# Side-chain replacements in a minibinder against the ATP synthase epsilon chain

The starting design was an 86-residue helical minibinder whose first two helices lay across the beta strands of its target, the ATP synthase epsilon chain from Bacillota.

Target sequence: MNVFRLSIYAADHVFYEGMCESVTVPTVSGQIGIWANHRSLISAIVPGRLSFRTQDKEEVVAAVAEGLVKVEKNEVLVLVGSAERPEDIDLNRAIQDAEEAKEELLQKRGMVEGRLARGSLARALNRMKIKGGQ

Starting binder: DIDFEEEVLSKVSELVDEFKESGPDVLLLPVRFDLQLAKAYYDSDSDEEAEERFRHAKSEARRIISKLGKGDETSRRIKRELARLR

Backbone model:
Amino acid sequence: MNVFRLSIYAADHVFYEGMCESVTVPTVSGQIGIWANHRSLISAIVPGRLSFRTQDKEEVVAAVAEGLVKVEKNEVLVLVGSAERPEDIDLNRAIQDAEEAKEELLQKRGMVEGRLARGSLARALNRMKIKGGQ
Amino acid sequence: DIDFEEEVLSKVSELVDEFKESGPDVLLLPVRFDLQLAKAYYDSDSDEEAEERFRHAKSEARRIISKLGKGDETSRRIKRELARLR
């Protein structure tokens, strides 16, 4: 069994630490699958679906915000602004957050505010999608 | 746990520095993490902690620009973007 150590940290807590067979992360280049002994890599994470399979064959899914993934020496480190399992997502709050982000995008604001609002919308829409089983 | 939050932010900053050819979206990741913490604090009625995180987000942004130097094209773009937050 080929395994690697996976560490997934959200801004405010440890989401996961353990030995895994694979992890799939949403990156700017698309979904990237990582297995044991993967070559060194650092890539930007976009809001999306992260999944991994533990050494015990458990499949885990999370909605993640923006962040980074680093692969080195058979270890995978994931740092994301937030990470939530589907059962922990509050759908009504995700809908509300999406509506608030849409309103901010419609207001005349500076470039940085627009980027932040687009990120908030992407995160909210992803949480709604993951909660819905997609 | 404030100590954990600071450790994660430190790791993010280290990895951002390793990420060659970073654009504004990558360079602003430490700021985005701070803002996520601020939102979490606000949502749990911890307004004082939320305000502290907003202040840290602005300080982080200025620190990132300072590390890049004035002549850097990305630094100038970030400065224009941050000026709109004031």

In the middle of the interface, binder Val12, Leu15, Leu29 and Phe33 covered a hydrophobic patch around target Leu68 and Leu79. Binder Phe4 rested near target Tyr9, while binder Glu18 and Arg32 formed salt bridges with target Lys70 and Glu66, respectively.

All structures and changes in binding here were computed, not measured. Each step modified the incumbent, meaning the best design so far, and residues belong to the binder unless marked as the target's.

## The helices facing the strands

Where phenylalanine in place of Leu15, arginine in place of Glu18 and aspartate in place of Glu81 were introduced, predicted affinity fell steeply. No reliable pose emerged. Leu15 had sat against target Leu68, Lys70 and Leu79, where a ring may have been too bulky, and arginine would have turned the attraction to target Lys70 into repulsion.

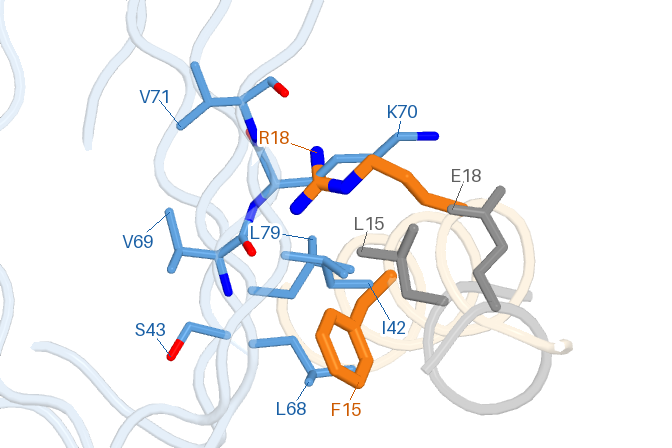
Phenylalanine in place of Leu15 and arginine in place of Glu18, overlaid on the earlier pose near target Leu68, Lys70 and Leu79, with old side chains gray, new ones orange and target residues blue. These views use one predicted model apiece and draw its polar contacts as dashes; a bond that most other predictions lack is treated as absent in the text.

The short version for methionine in place of Val8, tyrosine in place of Asp25 and threonine in place of Arg84: likely no real change. Met8 settled against target Tyr9 and Ala11, which valine had only grazed, and Tyr25 reached target Val46 and Glu66. However, the binder shifted and Leu37 left target Ala11, so gains and losses may have cancelled. The starting design stayed.

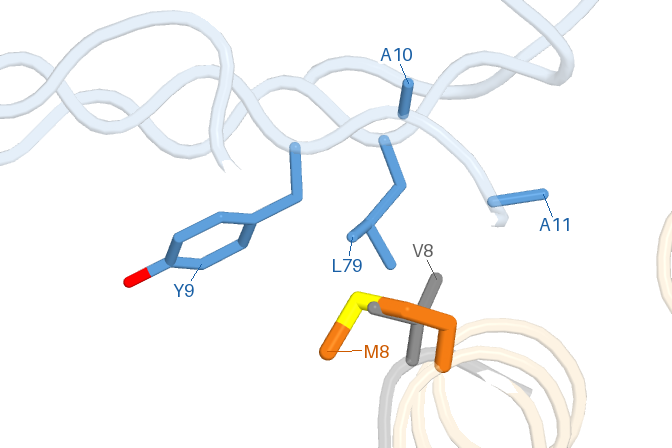
Methionine in place of Val8, beside target Tyr9 and Ala11.

Calculations indicated that glycine in place of Glu5, tryptophan in place of Phe33 and phenylalanine in place of Leu35 strongly disfavored complex formation. The variant could not be placed with confidence. Phe33 had fitted against target Gly67, Leu79, Val80 and Gly81, possibly leaving no room for an indole, and glycine may have loosened the first helix.

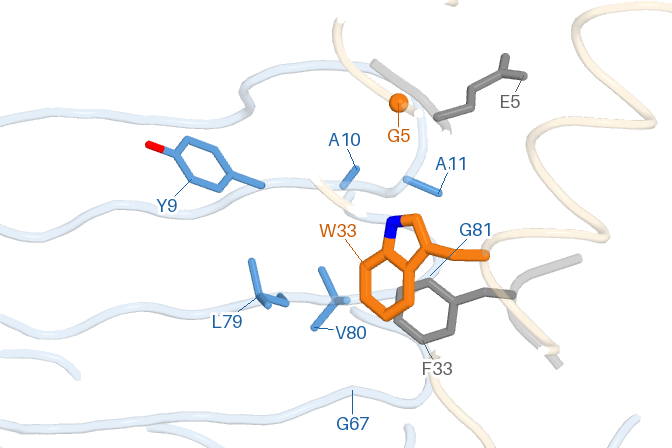
Tryptophan in place of Phe33 and glycine in place of Glu5, with target Ala11, Gly67 and Leu79.

The form with methionine in place of Phe4, valine in place of Leu29 and glutamate in place of Lys58 was predicted to grip the target more tightly. Met4 kept the ring's contacts with target Tyr9, His13 and Val14. Val29 stayed on target Leu68 and exchanged target Glu66 for Ala44, a better match for a nonpolar side chain, while Glu58 made no lasting contact.

The binder also shifted, and the Glu5 backbone formed a hydrogen bond with that of target Ala11. Slimmer side chains may have permitted this seating, though no replacement was tested alone. All three were carried forward.

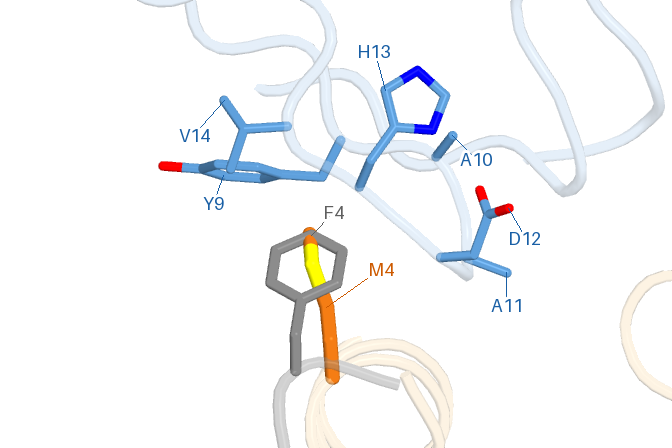
Methionine in place of Phe4, against target Tyr9, His13 and Val14.

Methionine in place of Glu5, asparagine in place of Gln36 and arginine in place of Lys39 greatly weakened modelled binding. The incumbent's hydrogen bonds from Glu5 and Gln36 to the backbone of target Ala11 and Glu66 both disappeared. Asn36 bonded to target Arg123 and Arg39 paired with target Glu104, but these links to flexible side chains apparently did not compensate.

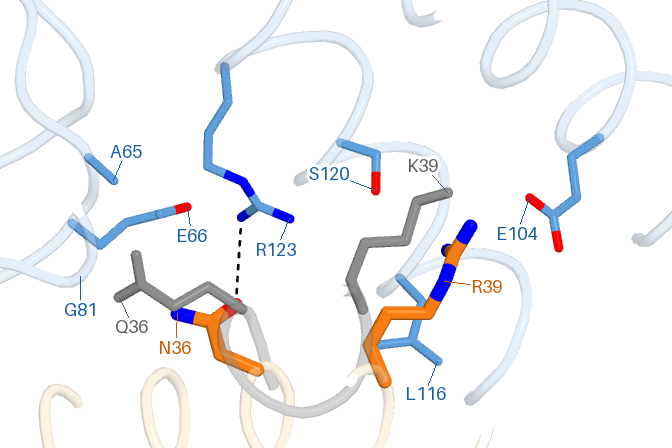
Arginine in place of Lys39 and asparagine in place of Gln36, with target Glu66, Glu104 and Arg123.

## Around target Lys70 and the interface rim

With leucine in place of Glu7 and valine in place of Leu15, computed affinity climbed. Leu7 had no steady partner, while Val15 still touched target Leu68 and Lys70. Lys11 reached target Leu77, and the salt bridges from Glu18 to target Lys70 and Arg32 to target Glu66 returned. The shorter valine may have let its neighbors settle, although Leu7 could have helped by stabilizing the helix. This variant became the incumbent.

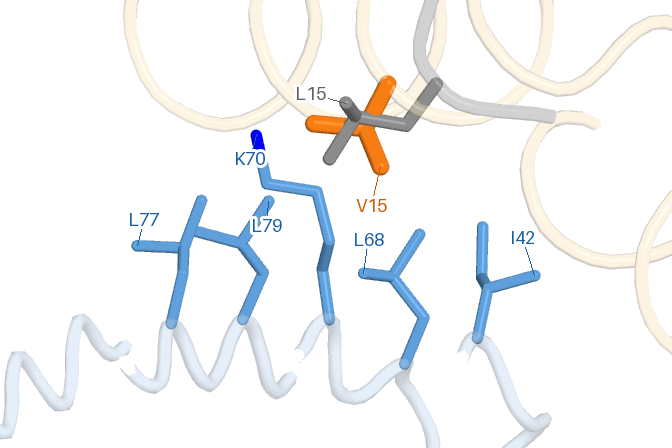
Valine in place of Leu15, facing target Leu68 and Lys70.

The short version for asparagine in place of Phe19 and lysine in place of Arg80: likely about the same binding. Asn19 still touched target Ile42, but target Lys70 lost both the ring and its bridge to Glu18. Neither contact appeared essential, and the incumbent stayed.

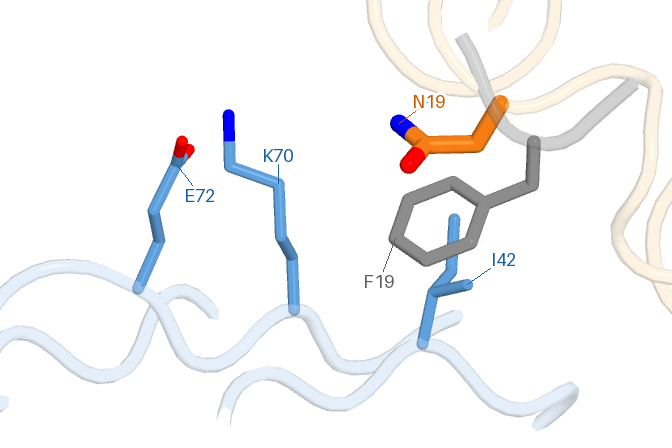
Asparagine in place of Phe19, near target Ile42 and Lys70.

By calculation, leucine in place of Val8, histidine in place of Arg77 and tryptophan in place of Arg80 heavily disfavored the complex. Leu8 added contact with target Leu79 and Trp80 with target Val112, yet Met4 came away from target Tyr9 and Val14, and Lys11 from target Leu77. The extra bulk may have displaced the first helix.

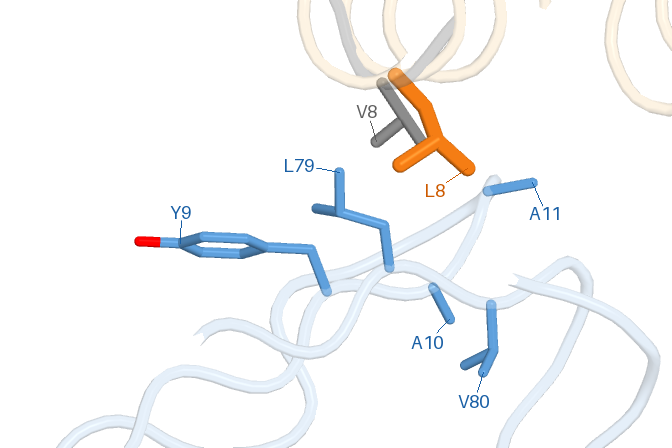
Leucine in place of Val8, with target Ala11 and Leu79.

The form with glutamate in place of Asp25 and lysine in place of Arg80 was expected to hold on about as tightly. Both replacements preserved charge and local contacts, with Glu25 on target Val28 and Lys80 brushing target Val112. The Arg32 bridge to target Glu66 dropped out at no evident net cost. Neither replacement was kept.

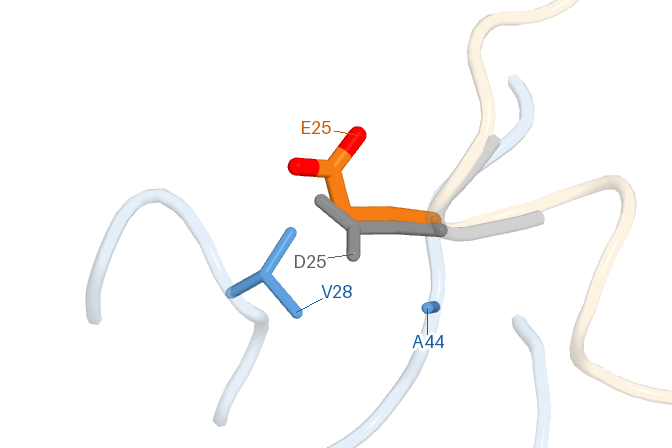
Glutamate in place of Asp25, near target Val28 and Ala44.

## The target's Ala11 loop and Ile42 strand

Serine in place of Met4 and aspartate in place of Glu18 weakened predicted binding. Serine only skimmed the loop, whereas methionine had stretched across target Tyr9, Asp12, His13 and Val14, and the shorter acid no longer reached target Lys70. Since losing that bridge had been tolerated before, the missing methionine seemed the likelier cause.

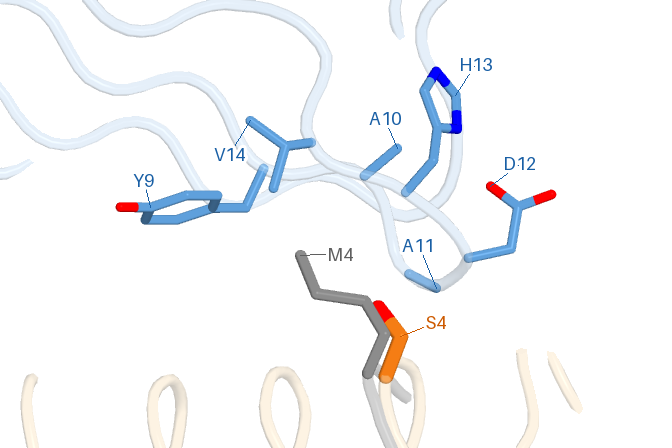
Serine in place of Met4, beside target Tyr9 through Val14.

Where tryptophan went in place of Asp25 and glutamate in place of Gln36, modelled affinity plunged. There was no dependable pose to inspect. Glutamate lacks the amide that can donate a hydrogen bond to the backbone of target Glu66, and it would have put two acids together. Position 25 had accepted tyrosine and glutamate, though tryptophan could still have been too large.

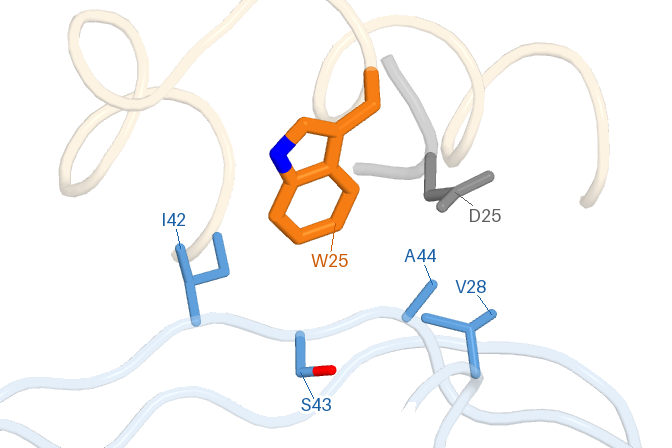
Tryptophan in place of Asp25, overlaid on the earlier pose near target Val28 and Ile42.

The short version for alanine in place of Glu5 and glutamine in place of Leu37: likely worse binding. Ala5 kept the backbone hydrogen bond to target Ala11, but neither new side chain nestled against that residue as the old ones had. Phe33 also lost target Leu79. A polar glutamine was plausibly a poor cover for the alanine's methyl group.

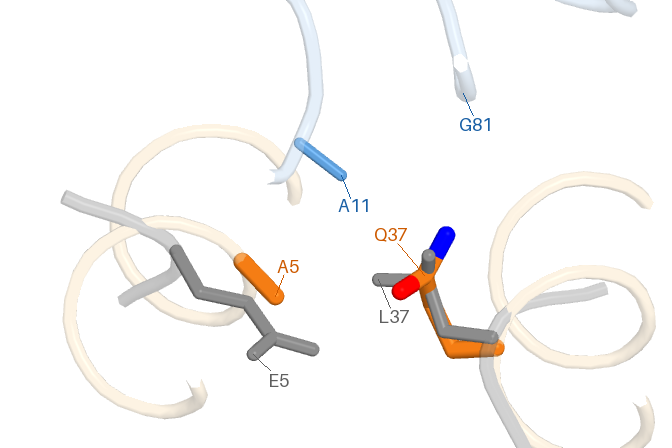
Alanine in place of Glu5 and glutamine in place of Leu37, with target Ala11 and Gly81.

Calculations showed alanine in place of Val26 and glutamate in place of Arg80 to be very unfavorable for complex formation. The binder's position became uncertain. Val26 had covered target Ile42 and Ser43, which alanine might not reach. Arg80 had hardly touched the target, but an effect of reversing its charge could not be excluded.

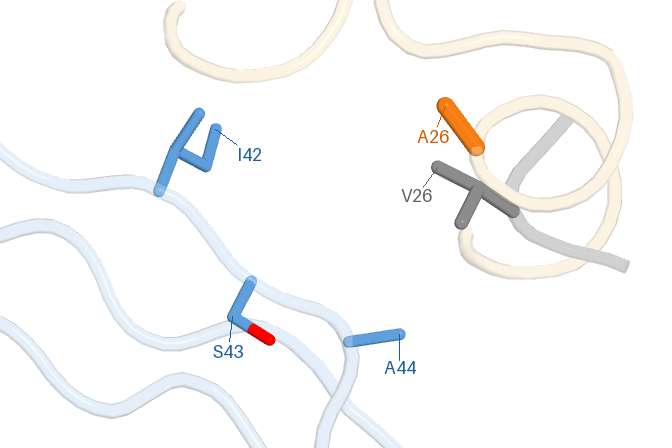
Alanine in place of Val26, near target Ile42, Ser43 and Ala44.

The form with leucine in place of Met4 and isoleucine in place of Val29 was predicted to grip far less tightly. These conservative replacements gave no convincing pose. Branched leucine may not have followed methionine's path along target Tyr9 and His13, or isoleucine may have crowded target Ala44 and Leu68 in the incumbent's seating.

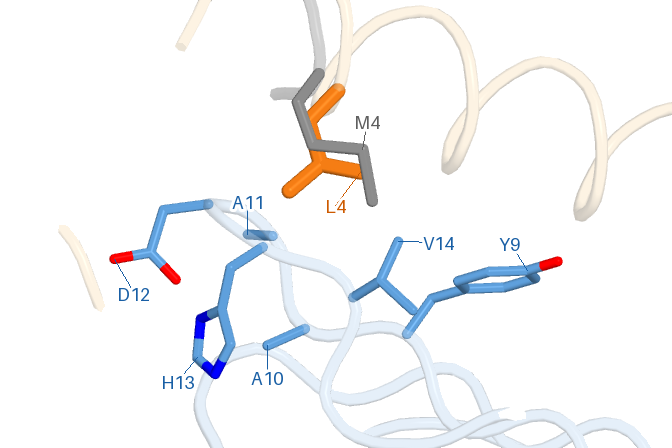
Leucine in place of Met4, with target Tyr9, His13 and Val14.

## Around target Glu66 and the helical flank

Histidine in place of Arg32 and isoleucine in place of Phe33 weakened computed binding. His32 made no salt bridge with target Glu66, and Ile33 merely grazed target Glu66 and Gly67, giving up target Leu79, Val80 and Gly81. Glycines leave the backbone exposed, and a flat ring probably covered that surface better than a branched chain.

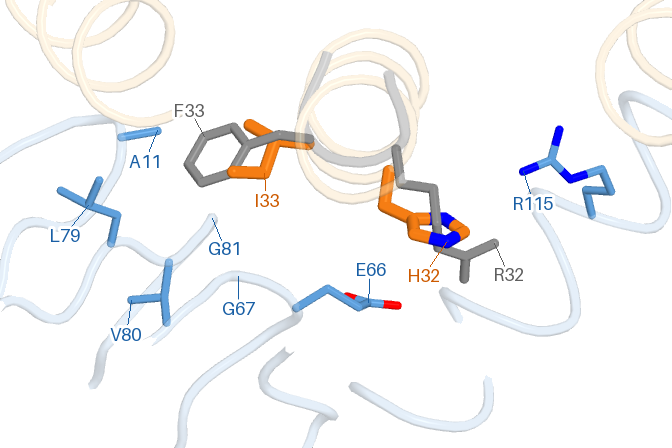
Isoleucine in place of Phe33 and histidine in place of Arg32, with target Glu66, Gly67 and Leu79.

With phenylalanine in place of Leu37, asparagine in place of Arg80 and lysine in place of Arg84, predicted affinity dropped sharply. Phe37 still touched target Ala11. Arg84 had lain along target Val112, Glu113 and Leu116 and bonded to that glutamate's backbone, whereas lysine only brushed target Arg115. Gln36 lost its hydrogen bond too. Threonine had been tolerated when position 84 had no steady contact, so any need for arginine probably arose with the later pose.

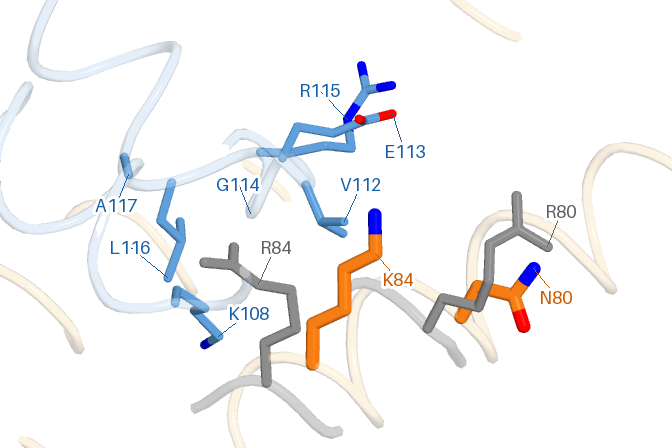
Lysine in place of Arg84 and asparagine in place of Arg80, near target Val112, Glu113 and Leu116.

The short version for glutamate in place of Asp1, leucine in place of Phe19 and isoleucine in place of Arg32: likely much worse binding. No trustworthy pose was found. Isoleucine could not pair with target Glu66, but that bridge and the Phe19 ring had each been dispensable in earlier steps, so the contacts did not explain so large a loss.

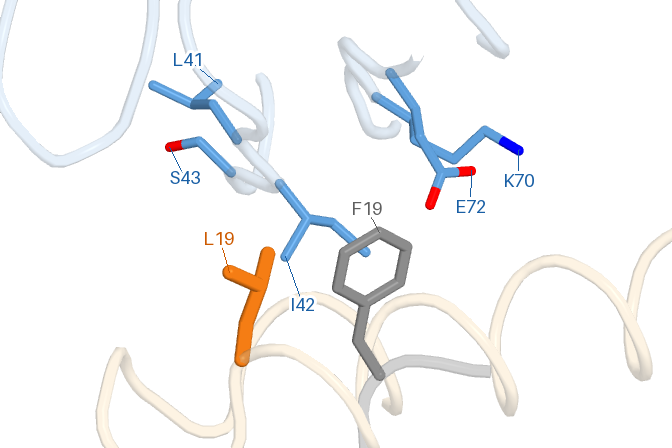
Leucine in place of Phe19, overlaid on the earlier pose near target Ile42 and Lys70.

Calculations indicated that glutamate in place of Asp25 and methionine in place of Gln36 disfavored the complex. Met36 touched target Glu66, Gly81 and Arg123 but could not make glutamine's hydrogen bond. Arg32 also lost its bridge, and Phe33 left target Leu79. Glu25 had appeared in a neutral step, which pointed to the methionine.

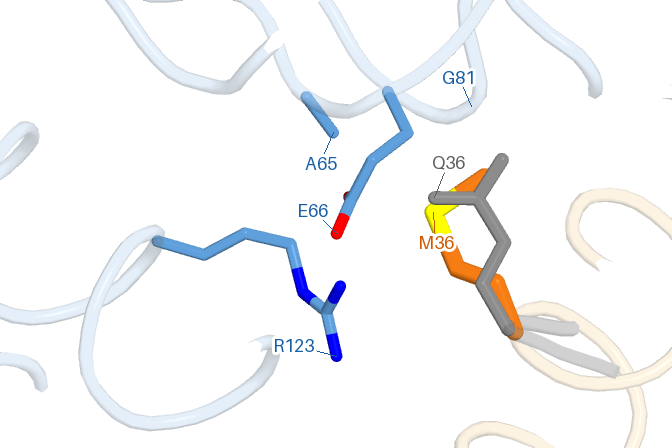
Methionine in place of Gln36, among target Glu66, Gly81 and Arg123.

The form with serine in place of Glu5, glutamate in place of Lys11 and valine in place of Gln36 had a far looser predicted grip. Its placement was unresolved. Valine's side chain could not bond to the backbone of target Glu66, and glutamate would offer less hydrocarbon than Lys11 had laid on target Leu77 and Leu79.

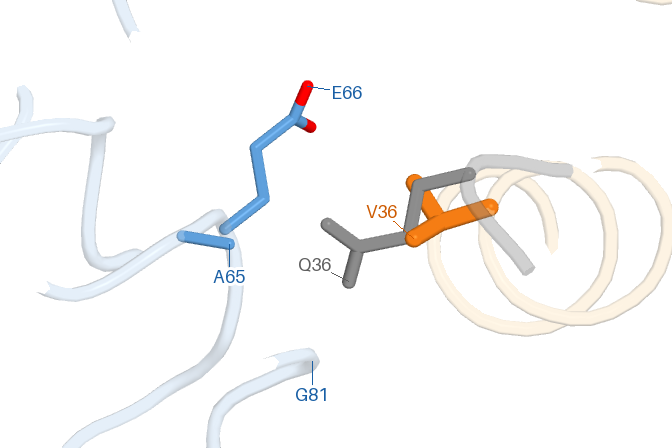
Valine in place of Gln36, overlaid on the earlier pose near target Ala65, Glu66 and Gly81.

## What the target wants from a binder

The best design carried Met4, Leu7, Val15, Val29 and Glu58, and was predicted to bind far better than the start.

Final binder: DIDMEELVLSKVSEVVDEFKESGPDVLLVPVRFDLQLAKAYYDSDSDEEAEERFRHAESEARRIISKLGKGDETSRRIKRELARLR

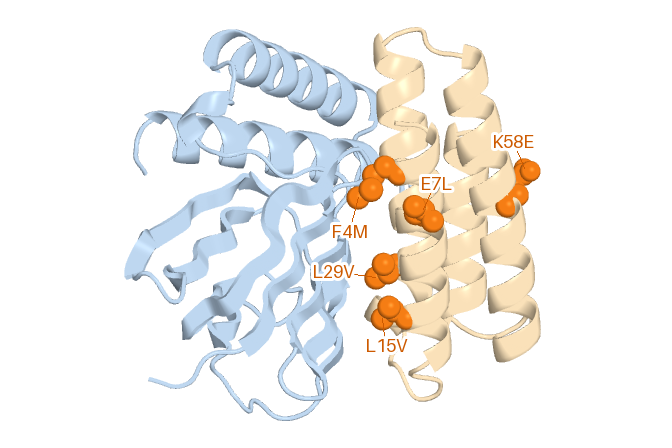
The final complex, with the target pale blue, the binder pale orange and side chains that differ from the start as orange spheres.

The predictions favored compact hydrophobic residues, Val15 and Val29, over target Leu68, with Phe33 covering target Gly67 and Leu79. They also favored flexible Met4 beside target Tyr9, Val26 on target Ile42 and Leu37 on target Ala11. Because replacements came in groups, each preference remained an inference.

The preferred polar contacts were hydrogen bonds to the target's backbone: from the Glu5 main chain to target Ala11, Gln36 to target Glu66, and Arg84 to target Glu113. Individual salt bridges seemed more expendable, although both variants lacking Arg32 fared worse. The predictions argued against adding bulk at central positions 15, 29 and 33, trimming positions 4 or 26 to very small residues, and giving up glutamine at position 36.